Student: The target is the phosphohistidine phosphatase SixA from Turneriella parva.
Target sequence: MAQKEKLIKTVFLVRHAKAEPQDVKKSDHERRLVDKGMRHAEKMASLVAGFRFPPEVICTSSAARAKETAAIFAEALKIKDSVEVADDLYSSSAQSYLQKIQKTGDETHAMMLVGHNPVLEDLLVMLTSRSPFHCKMPTCGIAIIHFHVTLWSEIRPATGILRSLLYPKLFLE
Starting binder: SEKRRQALAEDIEFFFGFLRHQKKQGDIDPDIVHAARKTIDKLAKLDPGAAAKYRAQLAEILQ

Modelled complex:
């Protein structure tokens, strides 16, 4: 490998932005973002696009609200051609998300997952801790996790360092 | 345009909210600083006076 090979792999975990309320007459899978959710996603995407090492690929749940959130991030990051829609992330376990992380191509240094609670909160705990703890990821919240590994396949539970948990707040009105 | 200028200013204000909060916690995120600087540089092309003021505010936050 070249001397410029990264010593850090970065995972961005994103809970989809604010969506329409649940309606017993409508499919949950097809609930879409509301205007406030789109505005929050655009602001968070602008922030992430300004990072020194932003996400290079996005893997998203197939739910409409997750795909729409991913599309907003992909536009800001200028990586529309690097979005994977994964049906198996809609009703999935933290372990299934970990497998997606481990299968990330090794030319990639940072990847983003867009998904749902509670599985994203479970995944955050799994990746960063040997013991359970309570955490909260608001809609359009972003957890940024560093792994000191050479290969994505080397990522294991409890080896991640939570660098930041960012989310829309009072600052967005 | 005026819309672009205002959108850049709103983004800078948003980023500063994160930075001021982090400063109180004692741990500024250098990626948010980088995002703020990059956005101020874009604003400078449209409104150099406003950009200079934001640069001074950023320096104040980071001291």
Everything discussed here is computed: a model predicts each structure, and its judgement of the interface, not a laboratory assay, decides whether a variant counts as better or worse. The first variant makes three substitutions in the starting binder: E10Q on helix 1, and D31L and I32T at the start of helix 2. How does it compare?

Tutor: It underperforms the starting design by a wide margin in silico, so the starting design remains the incumbent. There, E10 forms a salt bridge with the target's K43. D31 rests against the target's F51, forms a salt bridge with R52 and has its side chain hydrogen-bonded to R52's backbone. I32 sits against the target's L47, F51 and L166. With Q10, L31 and T32 in place, the model no longer settles on a trustworthy placement, so there are no new contacts to read. Two negative charges are gone from beside basic target residues, which may contribute, but three substitutions at once can't be told apart.

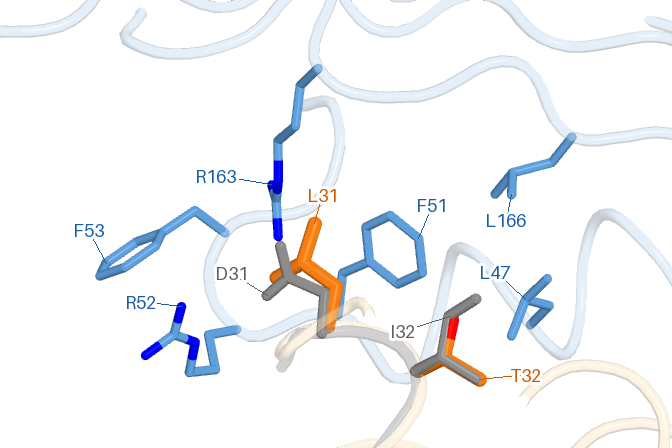
Close-up of D31L and I32T laid onto the earlier design's pose, with the old side chains gray, the new ones orange and the target's residues, including L47, F51, R52 and L166, blue. Here and below, any dashes link polar atoms that lie close in one sampled model; some don't hold up in repeat predictions, and the text doesn't count them.

Student: Now a variant with one substitution in the starting design: D31Y. An aromatic ring replaces a small acid.

Tutor: That single substitution is predicted to be very harmful, and the incumbent stays. D31 touches two different kinds of target surface, the aromatic F51 and the positively charged R52. Tyrosine could in principle suit F51, but it has no negative charge to offer R52. The model finds no dependable pose for Y31. Since nothing else changes, the loss belongs to this position, and the missing charge is a likely reason.

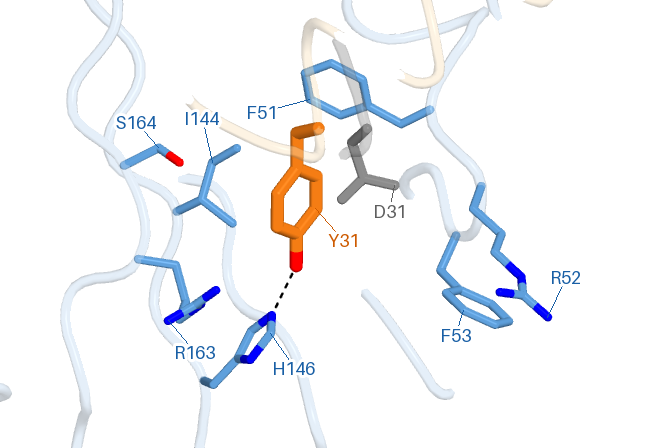
Close-up of D31Y, with the target's F51, R52, R163 and neighbouring residues drawn.

Student: What about D31V, again alone in the starting design? Valine is closer to aspartate in size than tyrosine is.

Tutor: D31V also falls far behind the incumbent in silico. Once more the predicted placement can't be trusted, so what V31 would touch is unknown. Valine is small and greasy where tyrosine is large and aromatic, yet both do badly. What they share is the lack of a negative charge, which fits the idea that the pairing with the target's R52 matters here.

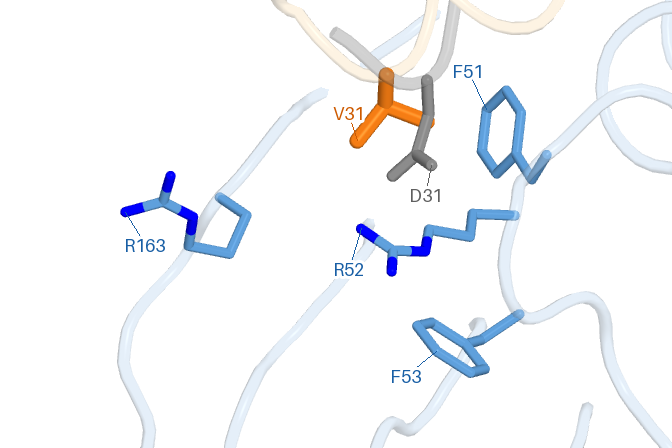
Close-up of D31V, with the target's F51, R52, F53 and R163 drawn.

Student: Back on helix 1, the next variant of the starting design carries only F14N.

Tutor: It is predicted to be harmful, and severely so; the incumbent holds. F14 lies against the target's K43, M44, F171 and L172, a mostly nonpolar patch. Asparagine is smaller and polar, and with it the model loses confidence in the whole arrangement. A plausible inference is that N14 can't replace the nonpolar surface the phenylalanine brings.

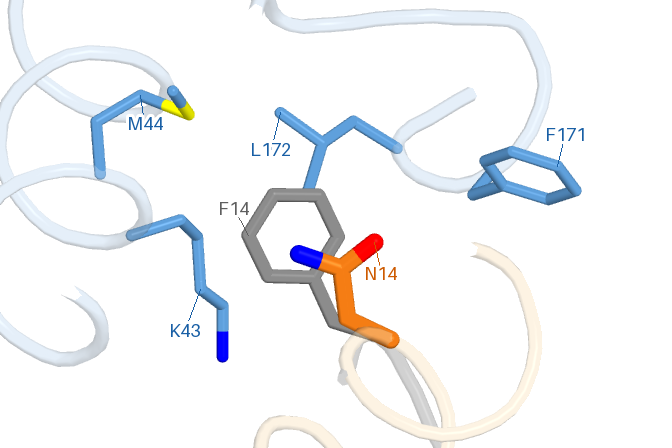
Close-up of F14N laid onto the earlier design's pose, with the target's K43, M44, F171 and L172 drawn.

Student: On helix 2, H34S is the only substitution in the next variant of the starting design.

Tutor: H34S outperforms the starting design in silico and becomes the incumbent. H34 has its side chain hydrogen-bonded to the backbone of the target's G50 and also leans on R52. S34 keeps the hydrogen bond and gives up the contact with R52. Nearby, the binder's A35 now reaches the target's L47 and K38 reaches G50, while F18 on helix 1 loses M44. The smaller side chain may leave its neighbours more room against the target.

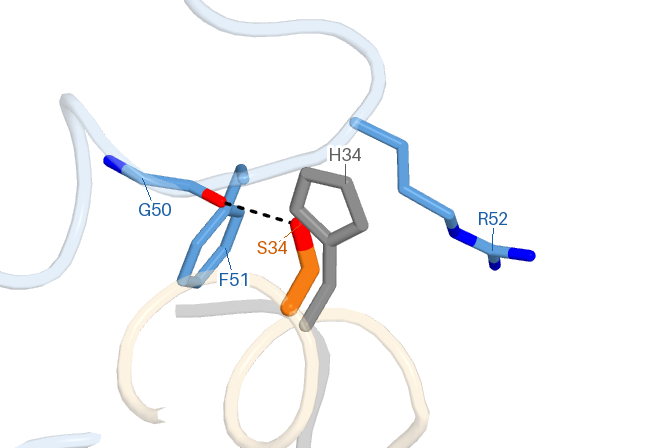
Close-up of H34S, with the target's G50, F51 and R52 drawn.

Student: With S34 carried forward, a variant combines E10Q, G17S and D31E.

Tutor: It underperforms the incumbent, plainly but without collapsing, and isn't kept. Q10 loses the salt bridge with the target's K43 and only grazes that residue. S17 gains a contact with F171 that G17 hardly makes. E31 keeps the contact with F51, the salt bridge with R52 and the side-chain hydrogen bond to R52's backbone, but loses a salt bridge that D31 makes with R163 in the incumbent. Weaker charge pairing at positions 10 and 31 could explain the drop, though the variant doesn't separate them.

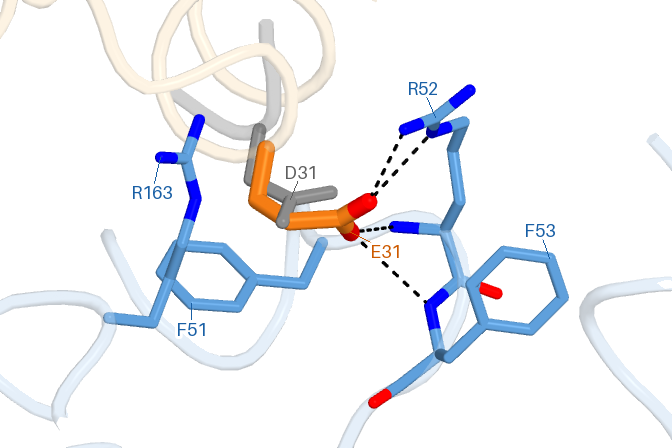
Close-up of D31E, with the target's F51, R52, F53 and R163 drawn.

Student: Next, E10F, F14D and K38D together, still on the S34 incumbent.

Tutor: This variant is far worse in silico, and the incumbent stays. Before the change, E10 pairs with the target's K43, F14 covers K43, M44, F171 and L172, and K38 sits on G50 with its side chain hydrogen-bonded to the backbone of F51. Afterwards no reliable pose emerges. F14D puts a charge against a largely nonpolar patch, a reasonable suspect, but the other two substitutions may be just as much to blame.

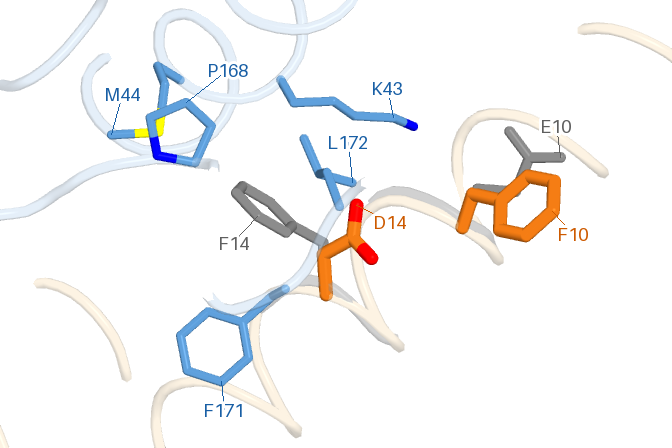
Close-up of F14D and E10F laid onto the earlier design's pose, with the target's K43, M44, P168, F171 and L172 drawn.

Student: Another variant stays nonpolar throughout helix 1: F14V, G17W and F18I.

Tutor: Staying nonpolar doesn't rescue it: the variant trails the incumbent by a wide margin. The binder shifts on the target. V14 touches only L170 and F171, W17 finds no lasting contact, and I18 just grazes L166, where F18 had covered L47, L166 and F171. E10's salt bridge with K43 disappears too. The new D27 salt bridge with the target's R163 doesn't make up for this in the prediction. Valine and isoleucine are smaller than phenylalanine, so lost coverage is a fair inference for the group as a whole.

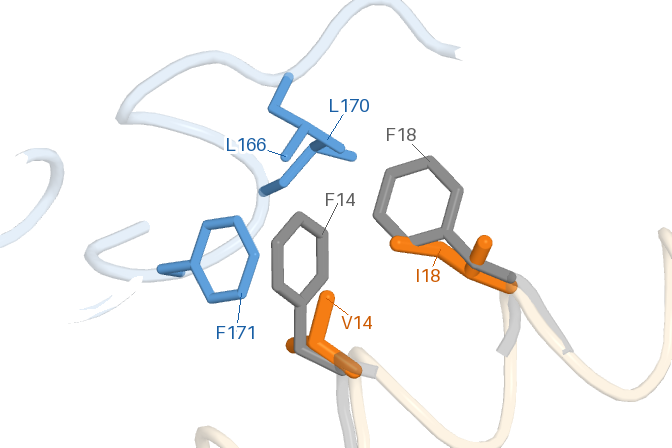
Close-up of F14V and F18I, with the old binder laid onto the new pose and the target's L166, L170 and F171 drawn.

Student: The next variant substitutes H21K at the end of helix 1, D27N in the loop and Q63S at the tail.

Tutor: Together they are predicted to be helpful, and all three are carried into the new incumbent. The contacts don't say why. K21 touches the target's F171 just as H21 did, and positions 27 and 63 have no steady contact before or after. Elsewhere F18 regains M44, while D11 loses a hydrogen bond to S46. No single substitution can take the credit.

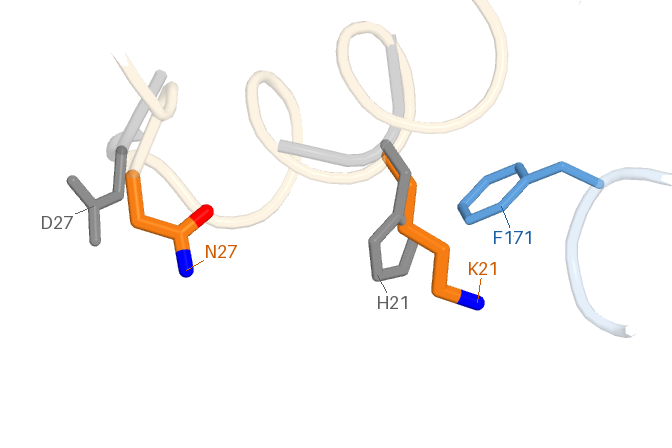
Close-up of H21K and D27N, with the target's F171 drawn.

Student: On that incumbent, what do Q6R, D11L and F14M do together?

Tutor: They are predicted to be harmless, about level with the incumbent, which therefore stays. D11's salt bridge with the target's K43 gives way to L11 resting on K43 and S46. M14 keeps K43 and F171 but drops M44, P168 and L172. F18 moves from M44 and L47 to L170, and F15 lets go of S46. R6, like Q6, touches nothing steadily. Methionine is still long and nonpolar, which may be why position 14 tolerates it here.

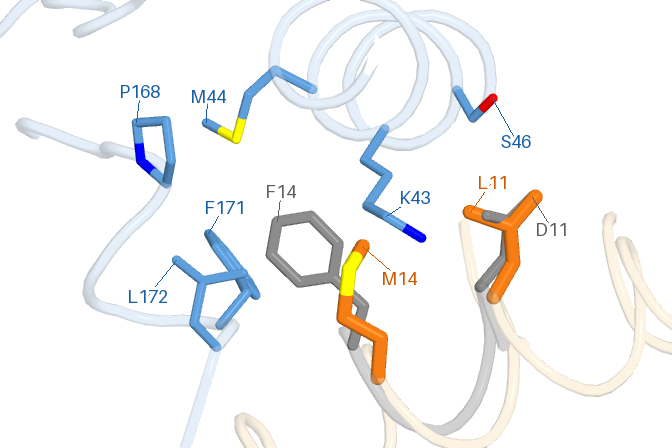
Close-up of F14M and D11L, with the target's K43, M44, S46, P168, F171 and L172 drawn.

Student: Then D11L by itself, on the same incumbent?

Tutor: Alone, D11L underperforms the incumbent in silico, so D11 is retained. L11 makes the same contacts with the target's K43 and S46 as in the previous variant, again in place of the salt bridge. Swapping a charge pair for nonpolar contact looks like a poor trade on its own, and whether it pays may depend on what else changes.

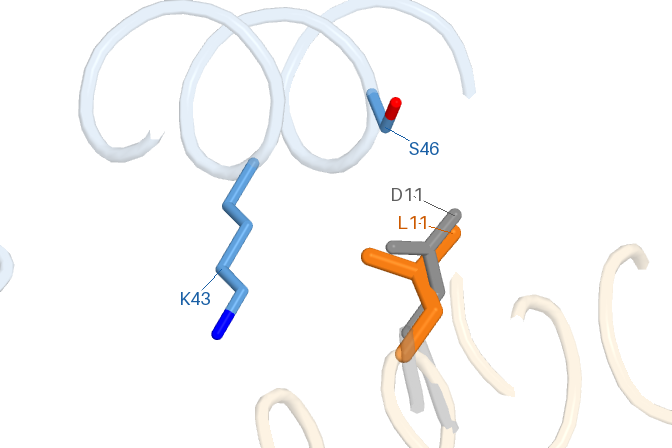
Close-up of D11L, with the target's K43 and S46 drawn.

Student: D11L and F14M return, this time with F16L instead of Q6R.

Tutor: This combination outperforms the incumbent and replaces it, so L11, M14 and L16 are carried forward. The contact changes match those seen with Q6R: L11 on the target's K43 and S46, M14 on K43 and F171, and F18 turned toward L170. Neither F16 nor L16 touches the target steadily, so the interface doesn't show why this version does better. F16L may help, or Q6R may have held the other version back; no variant tests either alone.

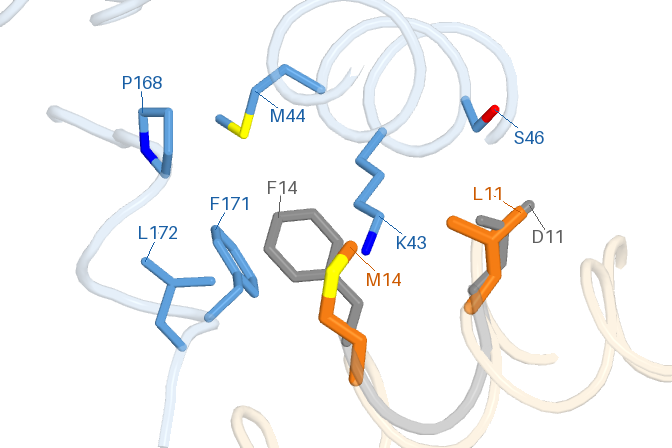
Close-up of F14M and D11L, with the target's K43, M44, S46, P168, F171 and L172 drawn.

Student: Against this new incumbent, a variant carries E10A, F18Y and P30S.

Tutor: It is predicted to be very harmful and is dropped. A10 makes no steady contact, so the salt bridge with the target's K43 is gone. Y18 still covers L170 and F171, as F18 does, and S30 exchanges P30's contact with R52 for a hydrogen bond to it. The lost charge pair is the clearest change in the contacts, but the three substitutions aren't separated.

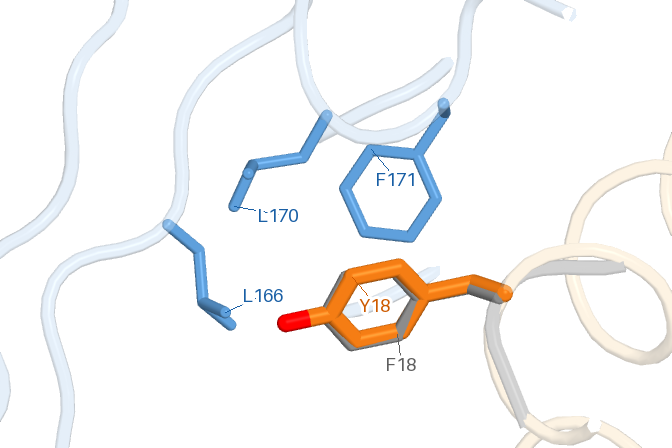
Close-up of F18Y, with the target's L166, L170 and F171 drawn.

Student: S34H puts the original histidine back into the incumbent, with no other change.

Tutor: The reversal underperforms by a wide margin, and S34 stays. H34 keeps the side-chain hydrogen bond to the backbone of the target's G50 and regains its contact with R52. Around it, A35 loses L47, and K38's hydrogen bond moves from the backbone of F51 to that of A49. So serine is predicted to beat histidine in both backgrounds, even though histidine touches more of R52. Bulk that disturbs the neighbours is a likely reason.

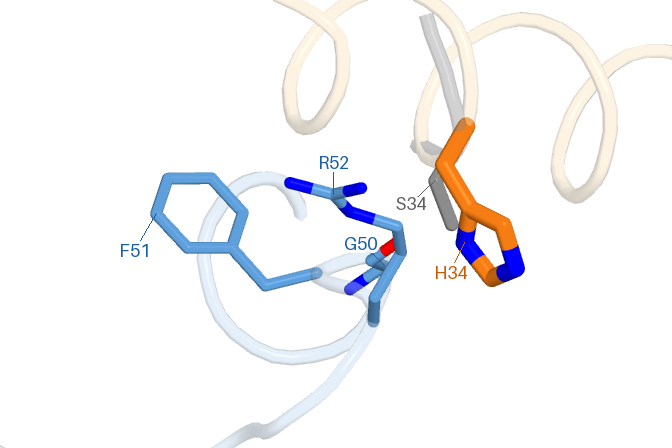
Close-up of S34H, with the target's G50, F51 and R52 drawn.

Student: A variant with F15K, D31M and S34N?

Tutor: It falls far short of the incumbent in silico. F15 rests on the target's L47, D31 serves F51 and R52, and S34 bonds to G50's backbone; with all three replaced, the model can't place the binder with confidence. M31 lacks the negative charge, in line with the earlier failures at that position, but K15 and N34 may share the blame.

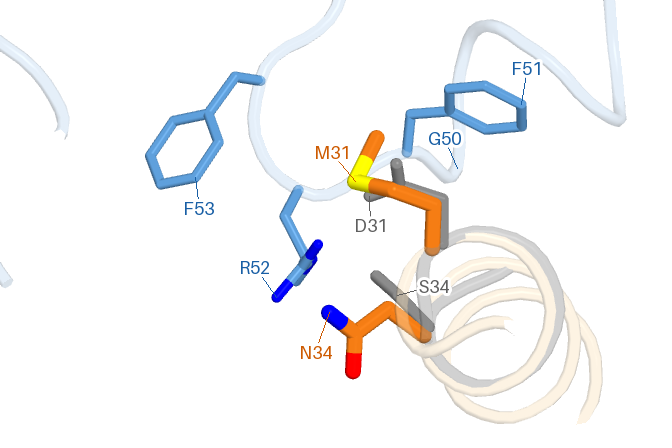
Close-up of D31M and S34N laid onto the earlier design's pose, with the target's G50, F51, R52 and F53 drawn.

Student: And E10K, P30E and S34M?

Tutor: Strongly harmful by prediction, so the incumbent is unchanged. No credible pose replaces E10's salt bridge with the target's K43, P30's contact with R52 or S34's hydrogen bond to G50's backbone. K10 would bring a positive charge toward a positive K43, which probably doesn't help, though its share of the loss can't be isolated.

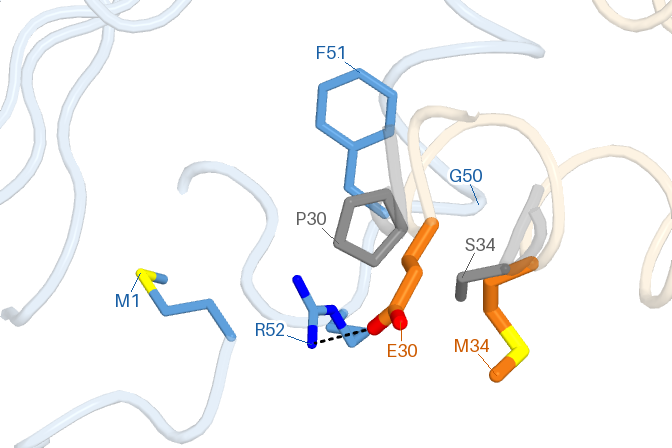
Close-up of S34M and P30E, with the target's M1, G50, F51 and R52 drawn.

Student: A7E, alone, near the start of helix 1?

Tutor: It is predicted to be harmless, with no real change, and the incumbent stays. Neither A7 nor E7 touches the target steadily. A salt bridge between the binder's D29 and the target's R163 appears, yet the overall prediction doesn't move. A position that faces no target residue would be expected to matter little.

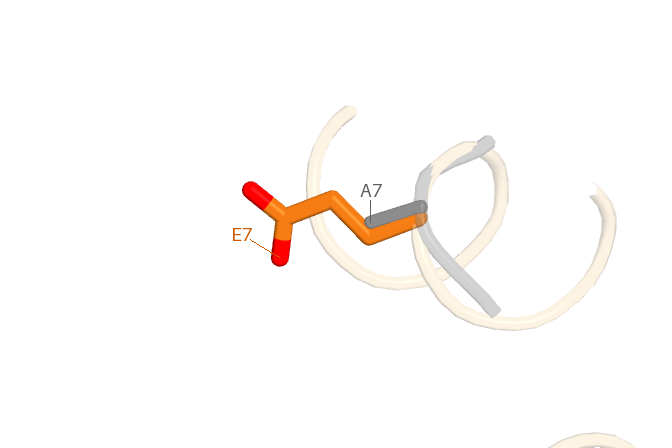
Close-up of A7E, where no target residue is close enough to be drawn.

Student: Which design is the overall best, and what does this target want from a binder?

Tutor: The best is the incumbent carrying D11L, F14M, F16L, H21K, D27N, H34S and Q63S. It is predicted to be far better than the start, with a confidently modelled interface.
Final binder: SEKRRQALAELIEMFLGFLRKQKKQGNIDPDIVSAARKTIDKLAKLDPGAAAKYRAQLAEILS

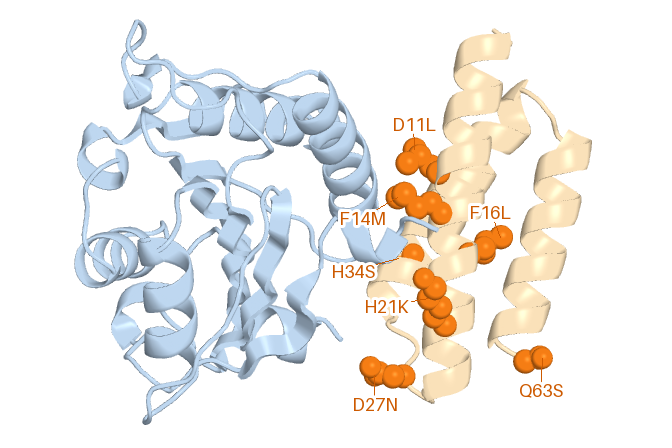
The whole final complex, with the target pale blue, the binder pale orange and the side chains that differ from the start shown as orange spheres.

Tutor: The predictions favor a short acid at position 31, beside the target's F51 and R52. Tyrosine and valine each fail there alone, leucine and methionine fail in company, and glutamate appears only in a weaker group. Position 34 favors a small polar side chain that bonds to G50's backbone; serine beats histidine in both direct comparisons. Position 14 favors a large nonpolar side chain against K43 and F171. Phenylalanine and methionine both serve, while asparagine alone is very harmful.

Other lessons are less certain. Keeping E10 opposite K43 looks wise, since every group that replaces it does worse, but it is never tested alone. F15 on L47, F18 on L170 and F171, and I32 on L47 supply nonpolar cover, and the groups that alter them also lose. D11L depends on its company: harmful alone, yet part of the best design. Changes away from the interface, such as F16L, may matter for reasons the contacts don't reveal. Above all, the predictions advise against removing the negative charge near R52, adding bulk at position 34, or putting a small polar residue at position 14.